Designing a minibinder against ribosomal protein uL16

How does a small helical protein cover exposed aromatic rings while also accommodating the charged side chains and backbone groups around them? That was the problem at this loop-rich site on large ribosomal subunit protein uL16 from Deinococcus radiodurans. All structures and outcomes here were computed, and none was measured.

Target sequence: LLPKRTKFRKQFRGRMTGDAKGGDYVAFGDYGLIAMEPAWIKSNQIEACRIVMSRHFRRGGKIYIRIFPDKPVTKKPAETRMGKGKGAVEYWVSVVKPGRVMFEVAGVTEEQAKEAFRLAGHKLPIQTKMVKREVYDEAQ

Starting binder, 69 residues: GDEEADEKLEKTYEFAKRLAERTHEDLSELYEKEGPGKPSRKARDMVRRYERIVRVVIRLDRERRRRRQ

Structure prediction before any mutation:
Amino acid sequence: LLPKRTKFRKQFRGRMTGDAKGGDYVAFGDYGLIAMEPAWIKSNQIEACRIVMSRHFRRGGKIYIRIFPDKPVTKKPAETRMGKGKGAVEYWVSVVKPGRVMFEVAGVTEEQAKEAFRLAGHKLPIQTKMVKREVYDEAQ
Amino acid sequence: GDEEADEKLEKTYEFAKRLAERTHEDLSELYEKEGPGKPSRKARDMVRRYERIVRVVIRLDRERRRRRQ
């Protein structure tokens, strides 16, 4: 527990727009699956992706989930209700923007990652793209 | 010297990355245990912590790469 929140206003000079693509960085694995369109990704879609990729790898590889369904979506039954304050939450989503890394995989070949991501892409409501973790030549 | 600073940066990066991976595992287990539906407050708090740690990992990784050229 390390709260370091003192004078933080200066960071806002930086890029806080969509160009601030912290979410588009492959942080853990060797390959990532990014969103090419904005979308709300439902929790069951995330789970379907996990399952199909896990099945493809069998016992190999490791899957990192980078999006988590933390946004509730209610089905407002006729917005004429005033009231109860009890709209039923129908499902939960993760909000993604183009370039967001949704999943990463490690410990697999590029061909295995490509096929796993192809299968996962079929479970998602948007176009996706595989990216490779960028490795600058650190030996220099 | 600079070699000590570079070594410390590398160790800090490795620690942060390991922490992020552990947090990812705990979060995944929590979501699997809780199942579909409303994420608990614990799950939402852990997501915020996880994302904060990931941003730290990215920052450190970019800094260490910059120092190596």

The binder's two helices lay across target F28 and F68, its connecting loop met target W92, and its second helix reached target Y25 and R133. Each variant was made from, and compared with, the best design so far, called the reference. Mutations always refer to the binder.

The first variant was E21F+P39L+I58N. E21 had touched target F28 and hydrogen-bonded to target Y64, P39 had rested on target W92, and I58 on target G22 and Y25. Predicted binding was worse than that of the reference. No reliable pose emerged, so the loss could not be traced to any contact.

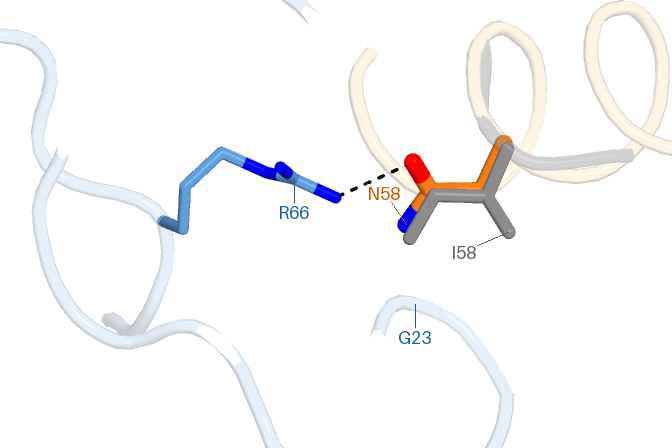
I58N near target G23 and R66, with the old binder overlaid on the new pose, the old side chain gray, the new one orange and target residues blue. Here and below, any dashes link polar atoms that lie close in one sampled model; the text goes by what most predictions agree on, which may be fewer bonds.

S28A changed a first-helix serine that had no lasting target contact. With this mutation, the binder was expected to bind about as strongly, and it was not kept. The alanine found no steady partner either, although some contacts changed elsewhere.

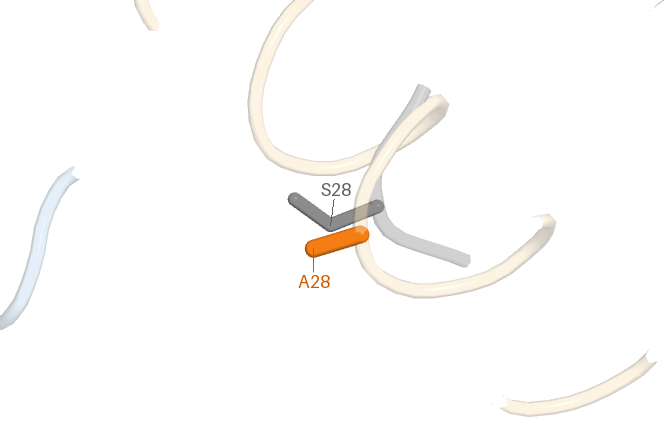
S28A, with no target residue close enough to draw.

In L27A+S28A+A43L, only L27 had a steady partner beforehand, target F68. The combination was a predicted improvement and became the reference. The pose shifted, with A27 and L43 against target F68 and A28 grazing it. Redistributing bulk may have seated that ring better, but no single mutation could take the credit.

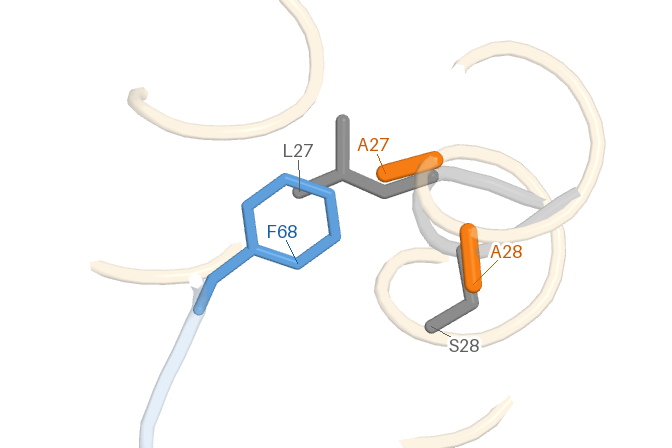
L27A+S28A beside target F68, with the old binder overlaid on the new pose.

Next came K17F+D61F+Q69Y. K17 had lain against target F28 and bonded to its backbone, D61 had held target Y25 by a hydrogen bond and target R133 by a salt bridge, and Q69 had brushed target E138. The set greatly weakened the modelled interaction, leaving no dependable pose. Phenylalanine cannot make those polar bonds, which plausibly contributed.

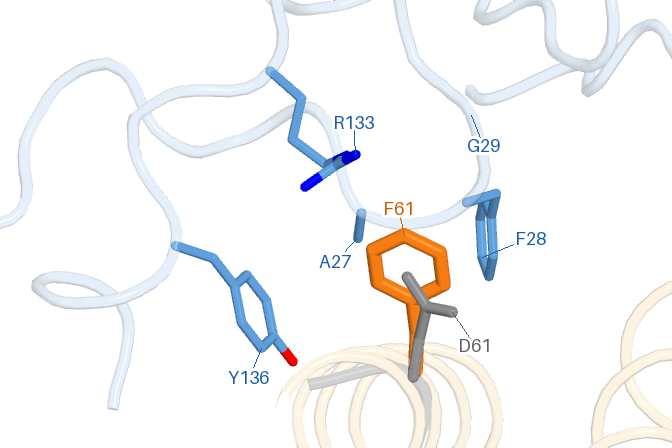
D61F with target A27, F28, G29, R133 and Y136, the old binder overlaid on the new pose.

E21M replaced a glutamate that now formed a salt bridge with target K62. Computed binding fell below the reference's. Methionine still touched that lysine, but the shifted pose put binder R18 near it and binder E32 near target E47. Trading a charge pair for two like-charge encounters probably cost more than the packing returned.

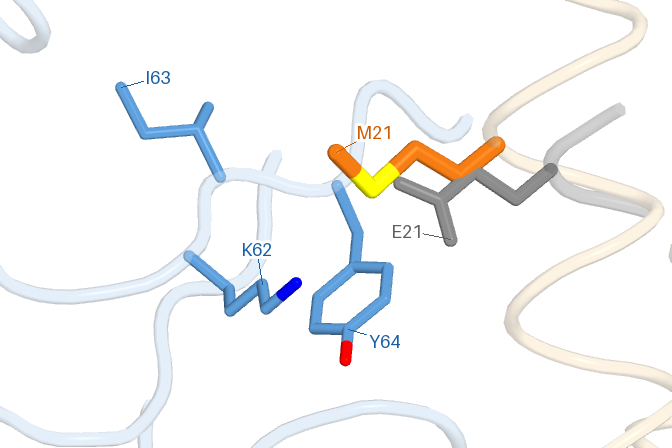
E21M beside target K62, I63 and Y64.

P36G altered a loop proline with no steady target contact. So mutated, the binder was predicted to bind less strongly. The pose shifted, G36 just reached target W92, and binder E21 gained contacts. These changes did not explain the loss, though a more flexible loop might.

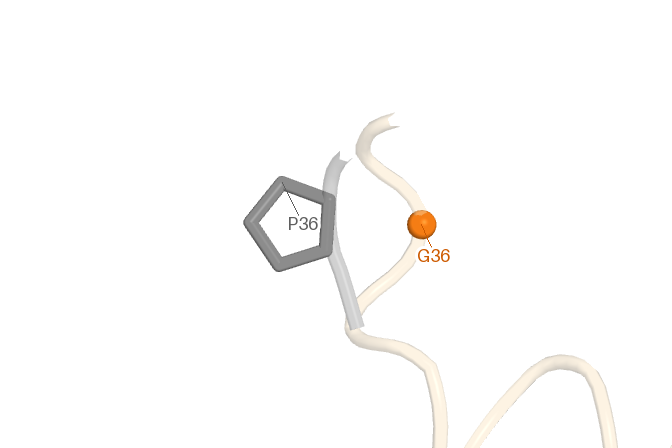
P36G, with the old binder overlaid on the new pose and no target residue within drawing range.

H24Y+V47Y changed two neighbors of target F68. H24 had also hydrogen-bonded to the backbone of target I65 and I67, and V47 had touched target D70. The pair was a predicted setback. Both tyrosines kept the old packing partners, but position 24 lost its backbone bonds, suggesting that histidine's compact polar ring fitted there better.

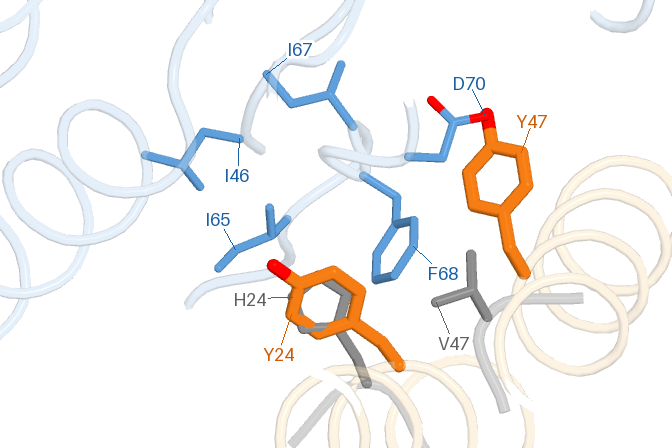
H24Y+V47Y among target I46, I65, I67, F68 and D70.

E21R+Y31F+Y50F involved three polar contacts: E21 had paired with target K62, Y31 had bonded to target S43 while touching target W92, and Y50 had bonded to the backbone of target I65. The predicted interaction was much weaker, with no trustworthy pose. Placing arginine near a lysine and removing two bonding hydroxyls were plausible causes that could not be separated.

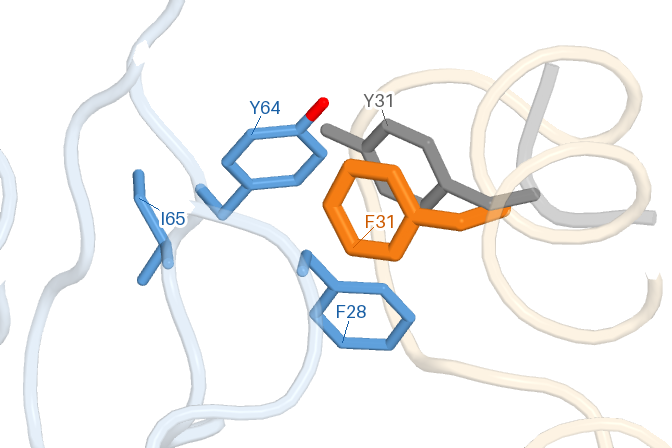
Y31F with target F28, Y64 and I65, the old binder overlaid on the new pose.

R65N shortened a second-helix residue that had hydrogen-bonded to target Y25. Modelled binding was on par with the reference, which stayed in place. Asparagine kept that bond in a shifted pose, so the positive charge seemed dispensable here.

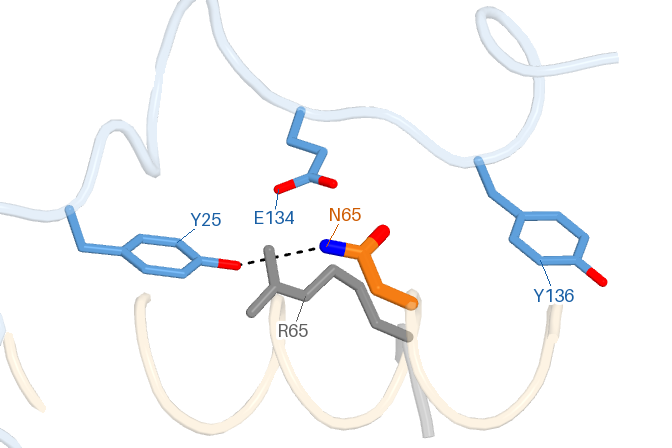
R65N near target Y25, E134 and Y136.

Y31F+P36G combined two mutations seen before. Y31 had contacted target S43 and W92, while P36 had no steady partner. The binder carrying both was expected to bind more strongly and became the reference. In a shifted pose, F31 nestled among target I46, E47, I65, F68 and P69, and the G36 backbone hydrogen-bonded to target S43 and N44. Losing the hydroxyl probably let the ring enter a more hydrophobic spot while glycine let the loop follow. Since P36G alone had fared worse, Y31F made the difference in this background, though it was never tried alone.

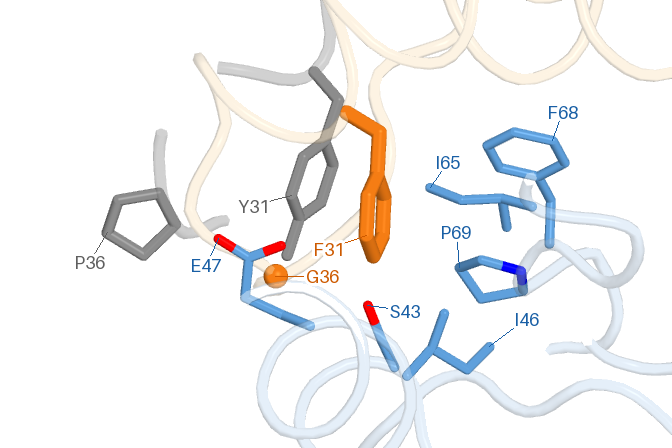
Y31F+P36G with target S43, I46, E47, I65, F68 and P69, the old binder overlaid on the new pose.

In P39Y+R44M+R67L, P39 had rested on target P69 and W92, R44 had touched the same tryptophan, and R67 had no steady contact. The prediction was a large setback. Y39 and M44 kept those partners and Y39 added target D70, but binder G36 and G37 lost their bonds to target N44 and S43. Replacing the proline may have reshaped the loop, although the arginine mutations could also have mattered.

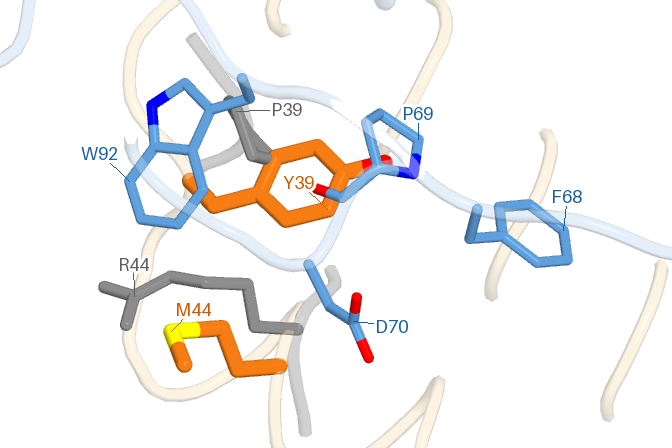
P39Y+R44M beside target F68, P69, D70 and W92.

E21H+R68Y followed, with E21 by then lying against target F28 and Y64, and R68 against target Y136. The pair left the predicted interaction about the same and was not carried forward. H21 hydrogen-bonded to target K62, and Y68 stayed on target Y136. Histidine may have served as an adequate polar substitute for glutamate.

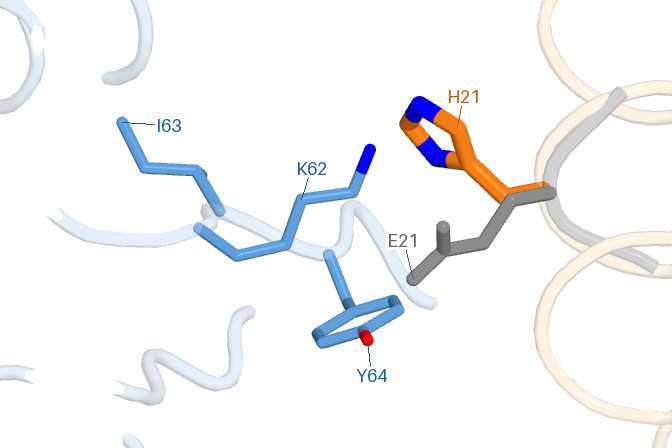
E21H near target K62, I63 and Y64, with the old binder overlaid on the new pose.

E21S+R65L+R68A changed the same two residues plus R65, which had engaged target Y25, E134 and Y136, including a salt bridge to the glutamate. Predicted binding was poorer than the reference's. The binder adopted a different pose, with S21 on target D137 and neither L65 nor A68 in steady contact. Removing several long polar side chains may have loosened the earlier placement.

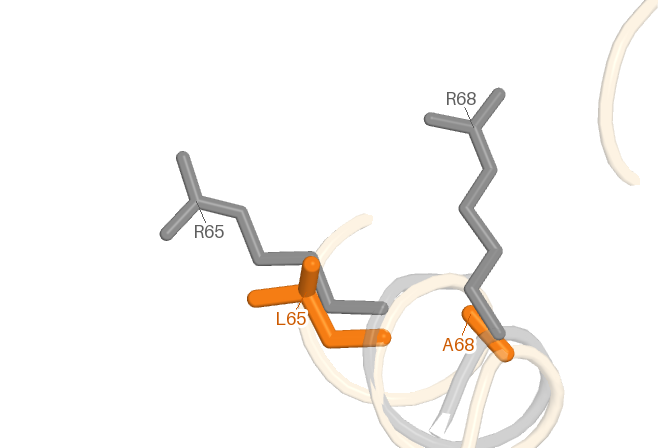
R65L+R68A, with the old binder overlaid on the new pose and no target residue near enough to draw.

E32R+R65T again replaced R65, along with a glutamate that had formed a salt bridge with target R50. This binder was expected to bind far less strongly. R32 had no steady partner, T65 only skimmed target D137, and binder F31 left target I46 and E47. Losing salt bridges at both ends of the interface was a likely reason.

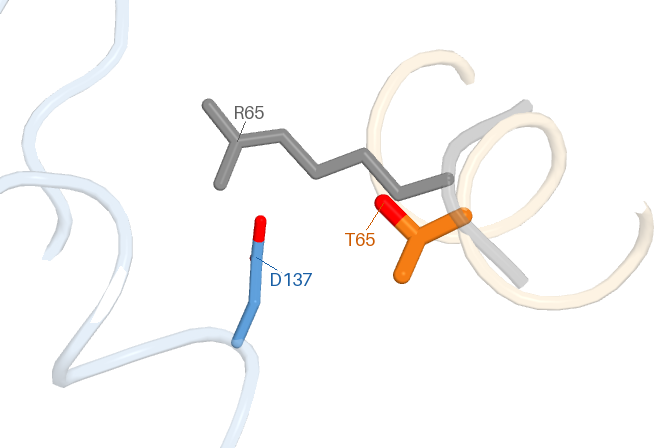
R65T near target D137, with the old binder overlaid on the new pose.

L43A restored the starting alanine where leucine no longer made steady target contact. It was a predicted improvement and became the reference. A43 had no steady partner either, but the pose shifted: binder Y13 and K17 bonded to the backbone of target A27 and F28, binder E21 regained its salt bridge with target K62, and binder K17 moved away from the like-charged target R133. The benefit therefore seemed indirect.

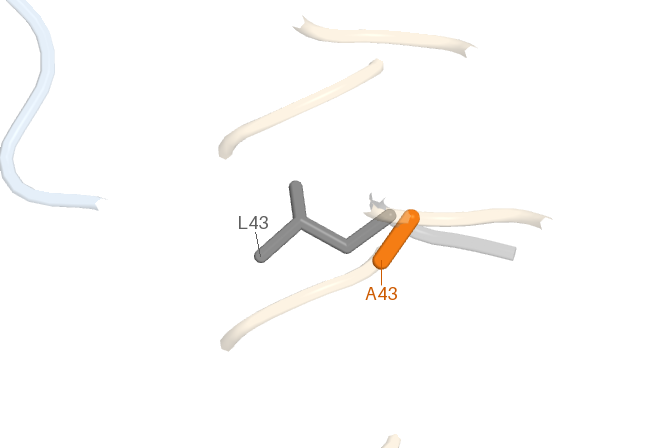
L43A, with the old binder overlaid on the new pose and no target residue close enough to show.

That variant was the best overall. It differed from the start by L27A+S28A+Y31F+P36G and was predicted to bind far better, with a confidently modelled interface.

Final binder: GDEEADEKLEKTYEFAKRLAERTHEDAAELFEKEGGGKPSRKARDMVRRYERIVRVVIRLDRERRRRRQ

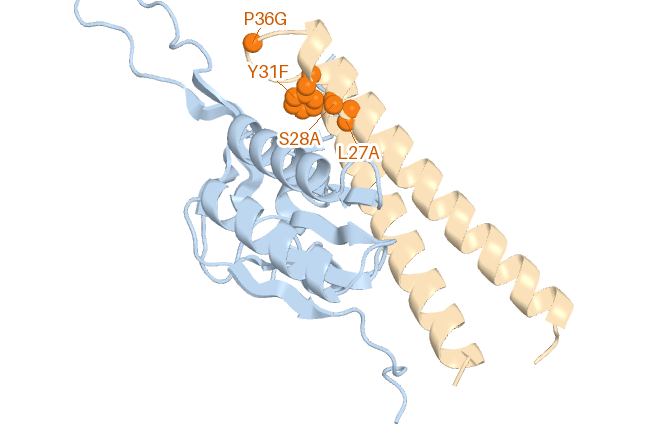
The final complex, with the target pale blue, the binder pale orange and the side chains that differ from the start as orange spheres.

For this target, the predictions favored close nonpolar packing around its exposed rings. Target F68 took small alanines at binder positions 27 and 28, together with binder H24, F31 and V47. Target F28 took binder A20, V54 and V57, target W92 took binder F31 and P39, and target Y25 took binder I58. Glycine at binder position 36 was favored only alongside F31.

Around that packing, the predictions favored matched polar groups: binder Y13, K17, H24 and Y50 bonding to the target backbone, glutamate or perhaps histidine at binder position 21 facing target K62, and binder D61 linking target Y25 and R133. At binder position 65, arginine or asparagine was acceptable. Mostly on the evidence of combined mutations, the predictions argued against reversing the charge of salt-bridging residues, swapping hydrogen-bonding side chains for hydrophobic bulk, and replacing the proline beside target W92.